Mutating an antibody Fv against the RimO TRAM domain

The starting design is a 227-residue antibody Fv, modeled against the strands and adjoining loops of the TRAM domain of ribosomal protein uS12 methylthiotransferase RimO from Rhodopseudomonas palustris.

Target sequence: KRKVGTRQQVIIDEAGPNGAKGRSKADAPQIDGHVYLSSRRPLRVGELVTAKIDRADAYDLHGTVAG

Starting design: VH: QVQLVQSGAEVKKPGASVKVSCKAFGYLSEDSSIHWVRQAPGQGLEWVGWIRLDRGLTRYAQKFQGRVTMTRDTSISTAYMELSRLRSDDTAVYYCARQEAPWQPFFDSWGQGTMVTVSS VL: DIQMTQSPSSVSASVGDRVTIACQASQYVNFLLNWYQQRPGKAPQLLIYKADFLQSGVPSRFSGSGSGTDFTLTINSLQPEDFATYYCQQLFTLPVTFGGGTKLEIK

A model of the two together, with the target as the first chain:
Amino acid sequence: KRKVGTRQQVIIDEAGPNGAKGRSKADAPQIDGHVYLSSRRPLRVGELVTAKIDRADAYDLHGTVAG
Amino acid sequence: QVQLVQSGAEVKKPGASVKVSCKAFGYLSEDSSIHWVRQAPGQGLEWVGWIRLDRGLTRYAQKFQGRVTMTRDTSISTAYMELSRLRSDDTAVYYCARQEAPWQPFFDSWGQGTMVTVSS
Amino acid sequence: DIQMTQSPSSVSASVGDRVTIACQASQYVNFLLNWYQQRPGKAPQLLIYKADFLQSGVPSRFSGSGSGTDFTLTINSLQPEDFATYYCQQLFTLPVTFGGGTKLEIK
């Protein structure tokens, strides 16, 4: 919730044609929560992307890939 | 591919409760969510809430807070919506719809709908 | 909450016509705008997702465009099976909200 509206650097852990599951680069390597990203372009595992965080739930963040 | 099959039509009196089921046939990822959407006769679509299947996390539209409960039984791939203290303006077709994953912000499968009629 | 305003509320058109339906969000929703088709007596079906991606099996005469707050669904060369009600929907934030619908009728 505190991170909603921010831009985060996200490392892609799992990718599909509509988006990905990743983790914020700024967080410790053993962070519990995930960052879920929607994207207009295919993403690749290991890619570092800039994402805008659009909402949060109890454990996870949701965002979209910036350009 | 998934097919969502809902329980049959219900007729209720004001003040009663109704529980609608939505059973998934086919693969249903643990990342999936089931959303509930209703449509009063001749009207548009109104979101009721959702349940995330992996941990049972729920979120309800404000107007239903305190009257709706969404649950799931992952062992039988079934989600439920229970609406209590029914009023005549709760008469609607209630649909379940799948969001396959959090990064897929759309409903790719819908149940056939369950007509709930509330009349005195 | 993000209000979705669809226009027109209904439209009469002939087979072969081009029809355009507008959807406006009260707040920014990026590309997280979807379109559903609902034929009389049936459940809605996904038509277009993420503003301009066609769902599998949807004919290429359907197209979507827009981002941010202003979105358009276009049907080129209208066919008899396209007479239905169309809903836009945002899933940018909760609560999920739909437009009021656009009923497309045969002239």

All structures and changes in binding here are computed, and none is measured. Numbering is sequential along each chain, not by an antibody scheme. H: and L: mark the binder's heavy and light chains, and residues without a prefix belong to the target.

In CDR-H3, H:W103 lies across G19, A20, K21 and Y36 and makes a backbone hydrogen bond to S38, while H:P102 rests against Y36. In CDR-H2, H:R52 and H:R55 form salt bridges with D60. On the light chain, L:F31 covers S38, S39, R40 and T64, and L:D52 pairs with R40. Each variant is built on and compared with the best design so far, called the template.

1. Variant L:F53Y + L:F92L has slightly higher predicted affinity than the starting design and becomes the template. In CDR-L2, the phenylalanine's packing against R40 gives way to a hydrogen bond from tyrosine to the R40 backbone. In CDR-L3, leucine keeps the contact with D54. The new bond may account for the small gain, but neither mutation is tested alone.

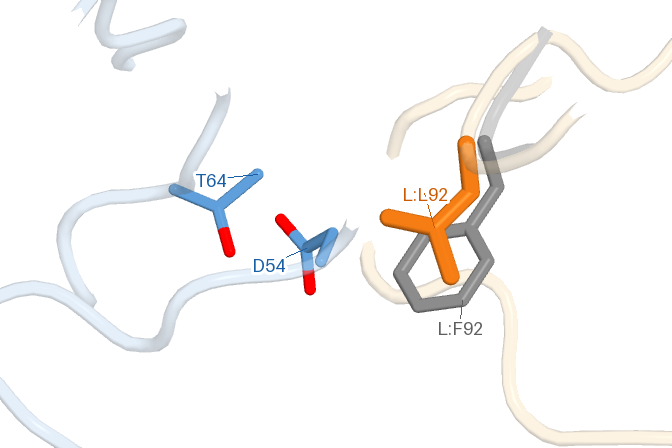
L:F92L beside target D54 and T64, with the old side chain in gray, the new one in orange and target residues in blue. In every panel, a dashed line is a polar contact in that particular model; the discussion ignores those that don't recur across predictions.

2. The verdict on H:P102H + H:W103M is reduced predicted binding, so the template stays. The mutations remove the proline against Y36 and the broad indole spanning G19 to K21 and Y36. A flexible methionine plausibly covers that surface poorly, but the variant cannot be placed reliably, so its contacts are unknown.

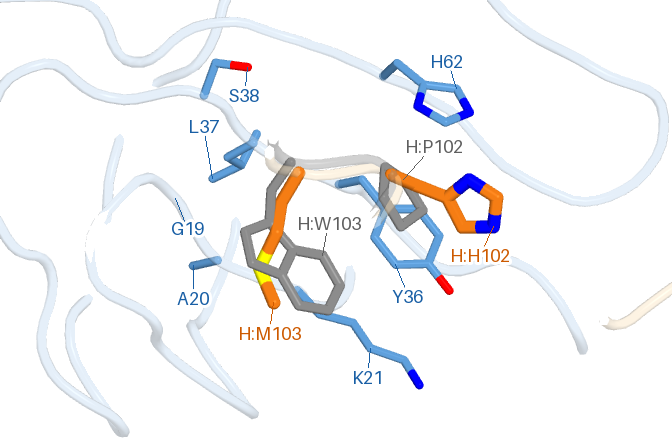
H:P102H + H:W103M with target G19, A20, K21, Y36 and S38.

3. The modeled complex suggests that H:P105K + L:N30S + L:L92F tightens binding, and all three are carried forward. In CDR-H3, proline's contact with S38 is replaced by a lysine hydrogen bond to H62, despite the nearby positive charge of target R55. In CDR-L1, serine gives up the hydrogen bond to T64, while the restored L:F92 still meets D54. Elsewhere, L:L32 gains contact with S38, and H:R52 loses a salt bridge that the template makes with D57. Lysine's reach to H62 may outweigh these costs.

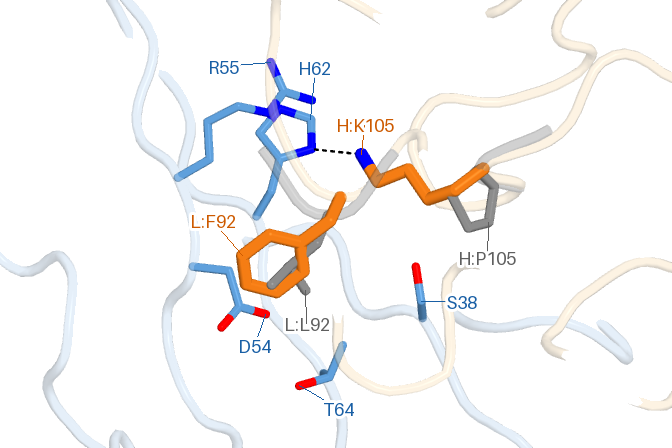
H:P105K and L:L92F with target S38, D54, R55, H62 and T64.

4. L:A51Q + L:Y53Q + L:T93W comes out as a predicted loss and is dropped. L:Q51 only grazes R40, as alanine does, and L:Q53 loses the tyrosine's bond to the R40 backbone without finding another partner. In CDR-L3, tryptophan adds packing against target R55, and H:R59 gains a salt bridge with D57. These additions apparently fail to compensate for the reduced hold on R40.

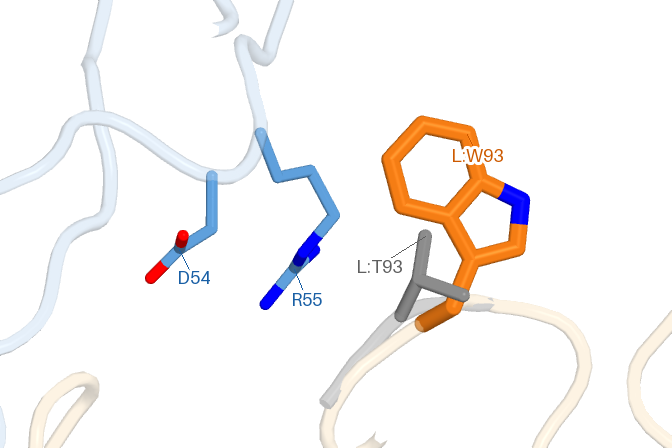
L:T93W beside target D54 and R55.

5. Variant H:S32A + L:L94P has higher predicted affinity and becomes the template. Neither serine nor alanine at H:32, in CDR-H1, makes a lasting target contact. In CDR-L3, proline settles against target R55, which leucine only brushes, and H:Q104 gains a hydrogen bond to N18. Proline may steady the loop by restricting its backbone, though an indirect effect of the alanine is also possible.

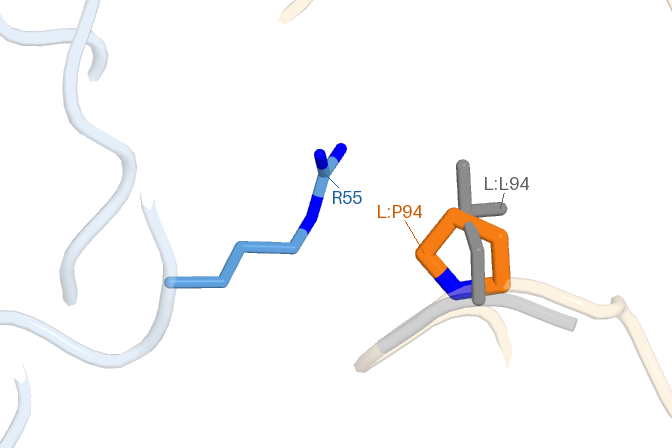
L:L94P beside target R55.

6. For H:D31Y + H:D54Y, the verdict is essentially unchanged predicted binding, and the template stays. In CDR-H1, tyrosine removes a negative charge near E14, hydrogen-bonds to that residue and lies against both E14 and K21. Position H:54 in CDR-H2 remains off the interface. The local gain may be offset by lost hydrogen bonds from H:R52 to Y36 and from the L:K50 backbone to R40.

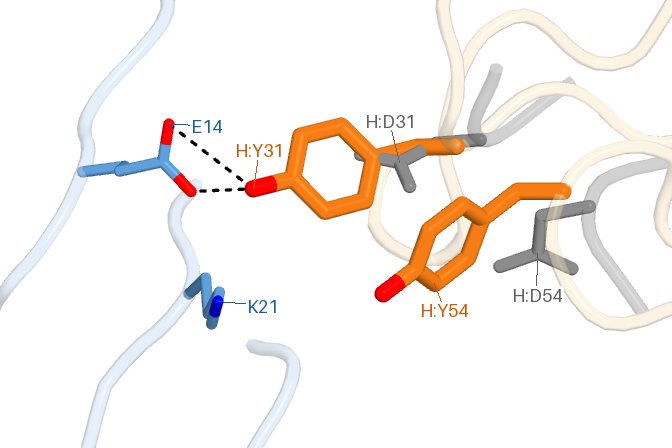
H:D31Y + H:D54Y with target E14 and K21.

7. Modeling suggests that H:P102D + L:F31D greatly loosens binding, and both are discarded. No dependable placement emerges for this variant. Carboxylates replace the proline against Y36 and the CDR-L1 ring covering S38 to R40 and T64. Burying charge at these packing sites is probably costly, though the damage cannot be divided between them.

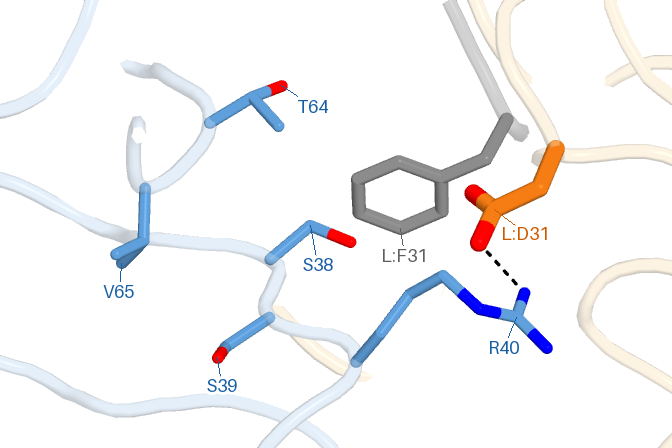
L:F31D with target S38, S39, R40, T64 and V65.

8. H:D31Y + L:K50H registers a predicted gain and becomes the template. H:Y31 again relieves the like-charge pairing, now packing against and hydrogen-bonding to both E14 and K21. In CDR-L2, histidine keeps the backbone bond to R40 but drops lysine's bonds to N18 and S39. H:W103 and H:Q104 gain bonds to the P17 backbone, while H:F106 eases off N18 and L:L32 off S38. Since H:D31Y brings no net gain in variant 6, histidine may be the larger contributor, perhaps by letting CDR-H3 settle toward P17.

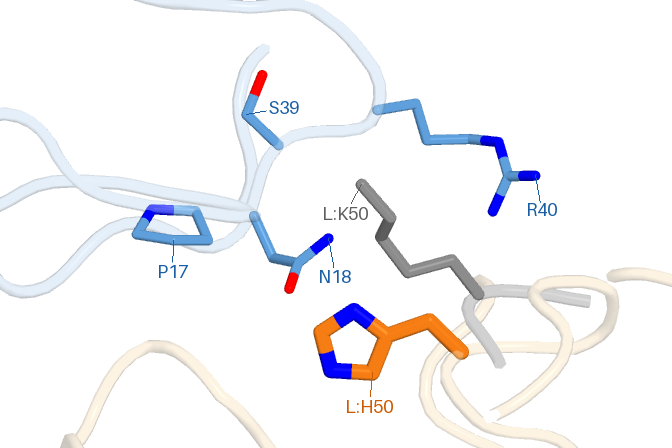
L:K50H with target P17, N18, S39 and R40.

9. Variant H:P102W + H:F106Y + L:F31E has far lower predicted affinity and is rejected. Its position on the target is too uncertain to assign contacts. In the template, H:F106 only skims N18, whereas H:P102 and L:F31 both pack against the target. Excess bulk beside Y36 and another acid in place of the L:F31 ring are therefore the likelier causes.

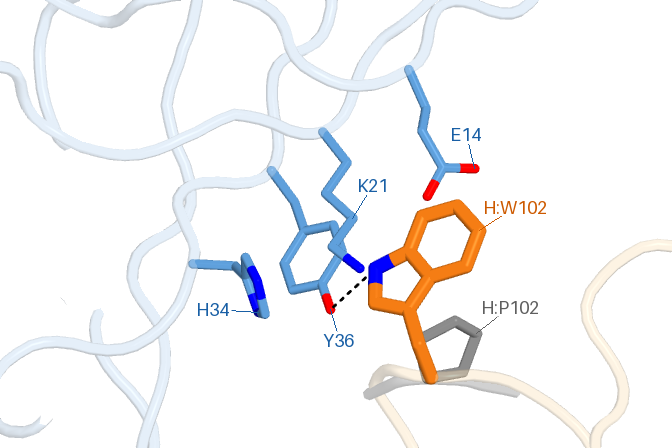
H:P102W with target E14, K21, H34 and Y36, the old binder superimposed on the new pose.

10. The verdict on L:S30H + L:H50D is sharply reduced predicted binding, so neither is kept. L:H30 packs against T64, which serine hardly reaches, and L:D50 retains the backbone bond to R40. Farther away, CDR-H3 loses its bonds to P17 and H:R55 its salt bridge with D60, while packing increases at N18, S38 and A58. Those lost bonds may contribute, but the local contacts do not explain so large a drop.

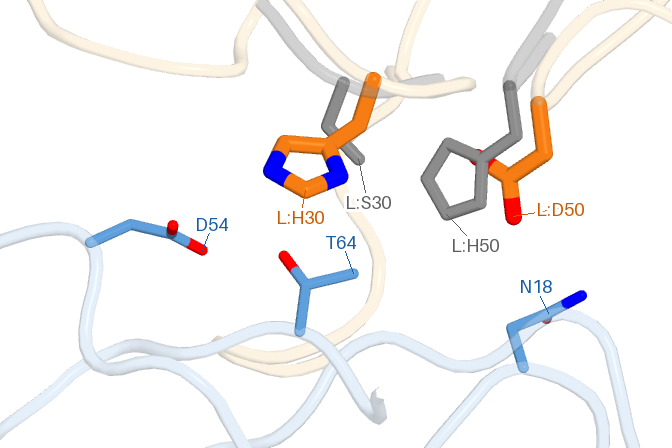
L:S30H + L:H50D with target N18, D54 and T64.

11. The modeled complex suggests that H:R52I + H:P102I slightly loosens binding, and the template stays. H:I52 loses arginine's contacts with Y36 and its salt bridge with D60. H:I102 still rests against Y36, and new packing appears between H:W103 and G16 and between L:Y53 and R40. The mild penalty suggests that H:R52 is not essential and that H:102 can accommodate an aliphatic replacement.

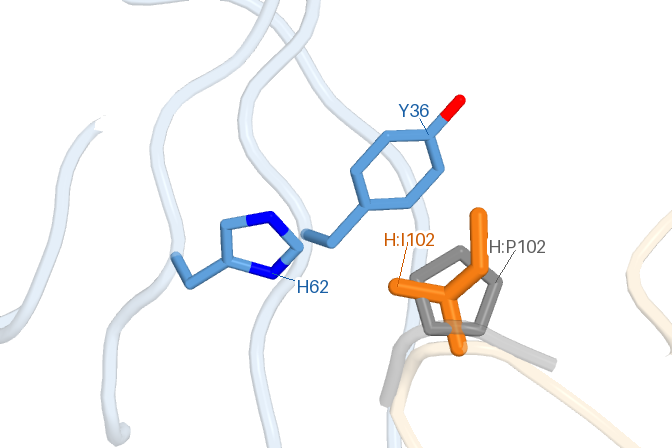
H:P102I beside target Y36 and H62.

12. H:Y31K + L:T93Y is predicted to be about neutral and is not adopted. Lysine forms a salt bridge with E14 but also sits near the positive K21, so attraction and repulsion may cancel. L:Y93 gains packing against target R55 as L:P94 loses it. Likewise, H:R52 gains a salt bridge with D57 as H:R55 loses its own with D60. The interface seems mostly to exchange contacts.

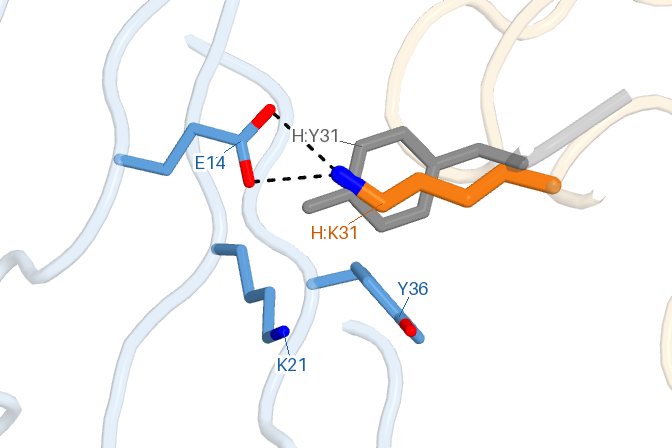
H:Y31K with target E14, K21 and Y36.

13. Variant H:W103F + L:Y49N has lower predicted affinity and is set aside. Phenylalanine keeps much of the tryptophan's packing and the backbone bond to S38, but loses contact with K21. It also lacks an indole NH, and the bond to P17 disappears. Framework position L:49 is marginal to N18 either way, yet CDR-L2 loses hydrogen bonds with R40 and H:R55 loses its bridge to D60. Either the smaller ring or altered support for CDR-L2 could be responsible.

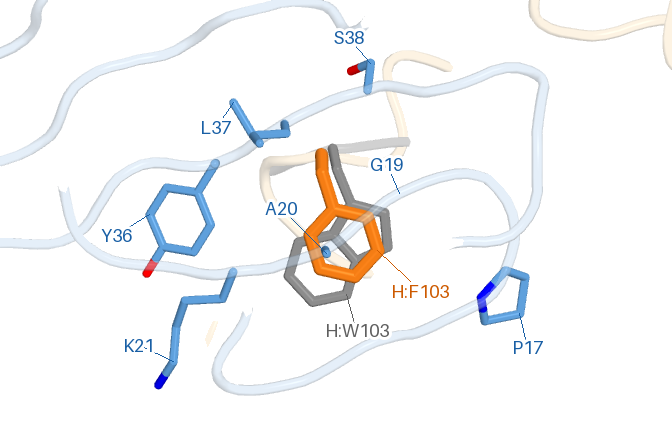
H:W103F with target P17, G19, A20, K21, Y36 and S38.

14. For L:H50K + L:P94L, the verdict is reduced predicted binding, and the template stays. Lysine recovers its bonds to N18 and the S39 backbone, but the CDR-H3 bonds to P17 vanish, as does the salt bridge from L:D52 to R40. Leucine maintains packing against target R55. This partly reverses the changes of variant 8, suggesting that lysine's own bonds come at its neighbors' expense.

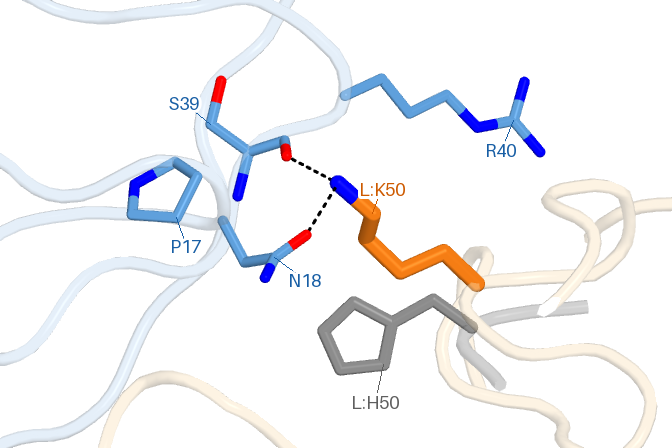
L:H50K with target P17, N18, S39 and R40.

15. Modeling suggests that H:Y31D + L:Y53F leaves binding about the same, so the template is retained. Aspartate returns a negative charge beside E14, and phenylalanine packs against R40 instead of bonding to its backbone. The P17 bonds are lost, while H:R55 gains a salt bridge with D32 that may compensate. Neither tyrosine appears indispensable, and the P17 bonds alone evidently do not decide the outcome.

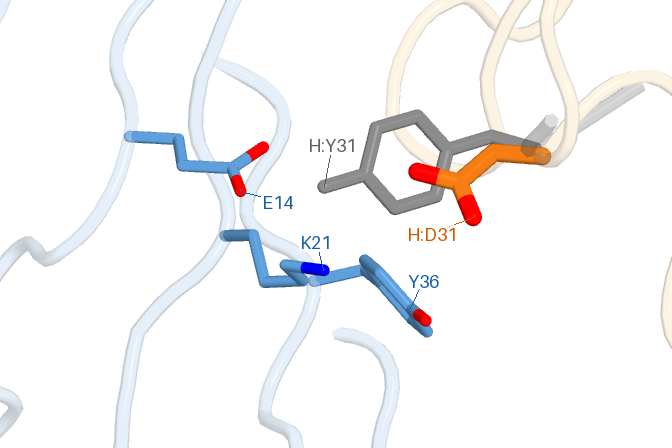
H:Y31D with target E14, K21 and Y36.

16. L:Y53F + L:Q55E + L:P94L comes out roughly neutral in the prediction and is not carried forward. L:F53 again exchanges a hydrogen bond for packing at R40, position L:55 in CDR-L2 stays clear of the target, and L:L94 still meets target R55. H:R52 loses its bridge to D60 while H:R55 gains a bond to H34. In this setting, proline at L:94 seems replaceable.

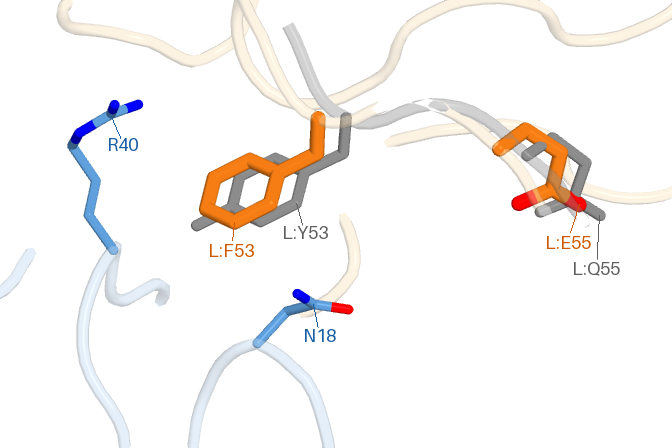
L:Y53F and L:Q55E with target N18 and R40.

17. Variant L:H50K + L:Y53F + L:P94L has lower predicted affinity and is dropped. Lysine again bonds to N18 and S39 while CDR-H3 lets go of P17. L:F53 and L:L94 pack against target R40 and R55, respectively. Both are tolerated in variant 16, so the comparison points to L:H50K as the likely liability, in agreement with variant 14.

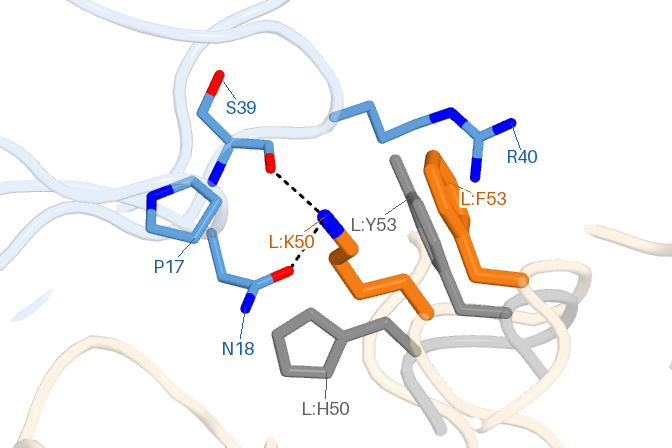
L:H50K and L:Y53F with target P17, N18, S39 and R40.

The best design overall is variant 8, which differs from the start by H:D31Y + H:S32A + H:P105K + L:N30S + L:K50H + L:F53Y + L:L94P. Its predicted binding is far better than that of the starting design, and its interface is modeled with moderate confidence.

Final design: VH: QVQLVQSGAEVKKPGASVKVSCKAFGYLSEYASIHWVRQAPGQGLEWVGWIRLDRGLTRYAQKFQGRVTMTRDTSISTAYMELSRLRSDDTAVYYCARQEAPWQKFFDSWGQGTMVTVSS VL: DIQMTQSPSSVSASVGDRVTIACQASQYVSFLLNWYQQRPGKAPQLLIYHADYLQSGVPSRFSGSGSGTDFTLTINSLQPEDFATYYCQQLFTPPVTFGGGTKLEIK

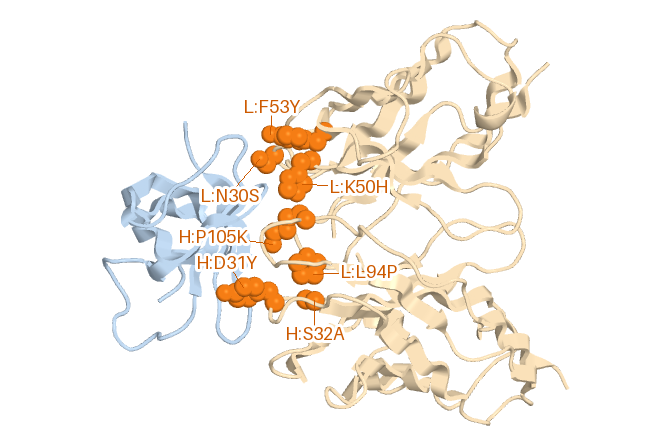
The whole final complex, with the target in pale blue, the binder in pale orange and side chains that differ from the start as orange spheres.

For this target, the predictions favor an interface built around aromatic packing: tryptophan at H:103 over G19 to K21 and Y36, and phenylalanine at L:31 over S38 to R40 and T64. Beside Y36, H:102 suits proline or possibly a modest aliphatic residue. At L:50, histidine is favored over lysine or aspartate, even though lysine bonds more extensively to the target. These preferences are inferred from combined mutations.

Around that core, the favored design places arginines at H:52 and H:55 near D60, aspartate at L:52 against R40, lysine at H:105 within reach of H62, and nonpolar side chains at L:92 and L:94 against target D54 and R55. There is more latitude at H:31, between tyrosine and phenylalanine at L:53, and between proline and leucine at L:94. The predictions argue against acids at L:31 or L:50, charged or bulky aromatic residues at H:102, a smaller side chain at H:103, and loss of the ring at L:53.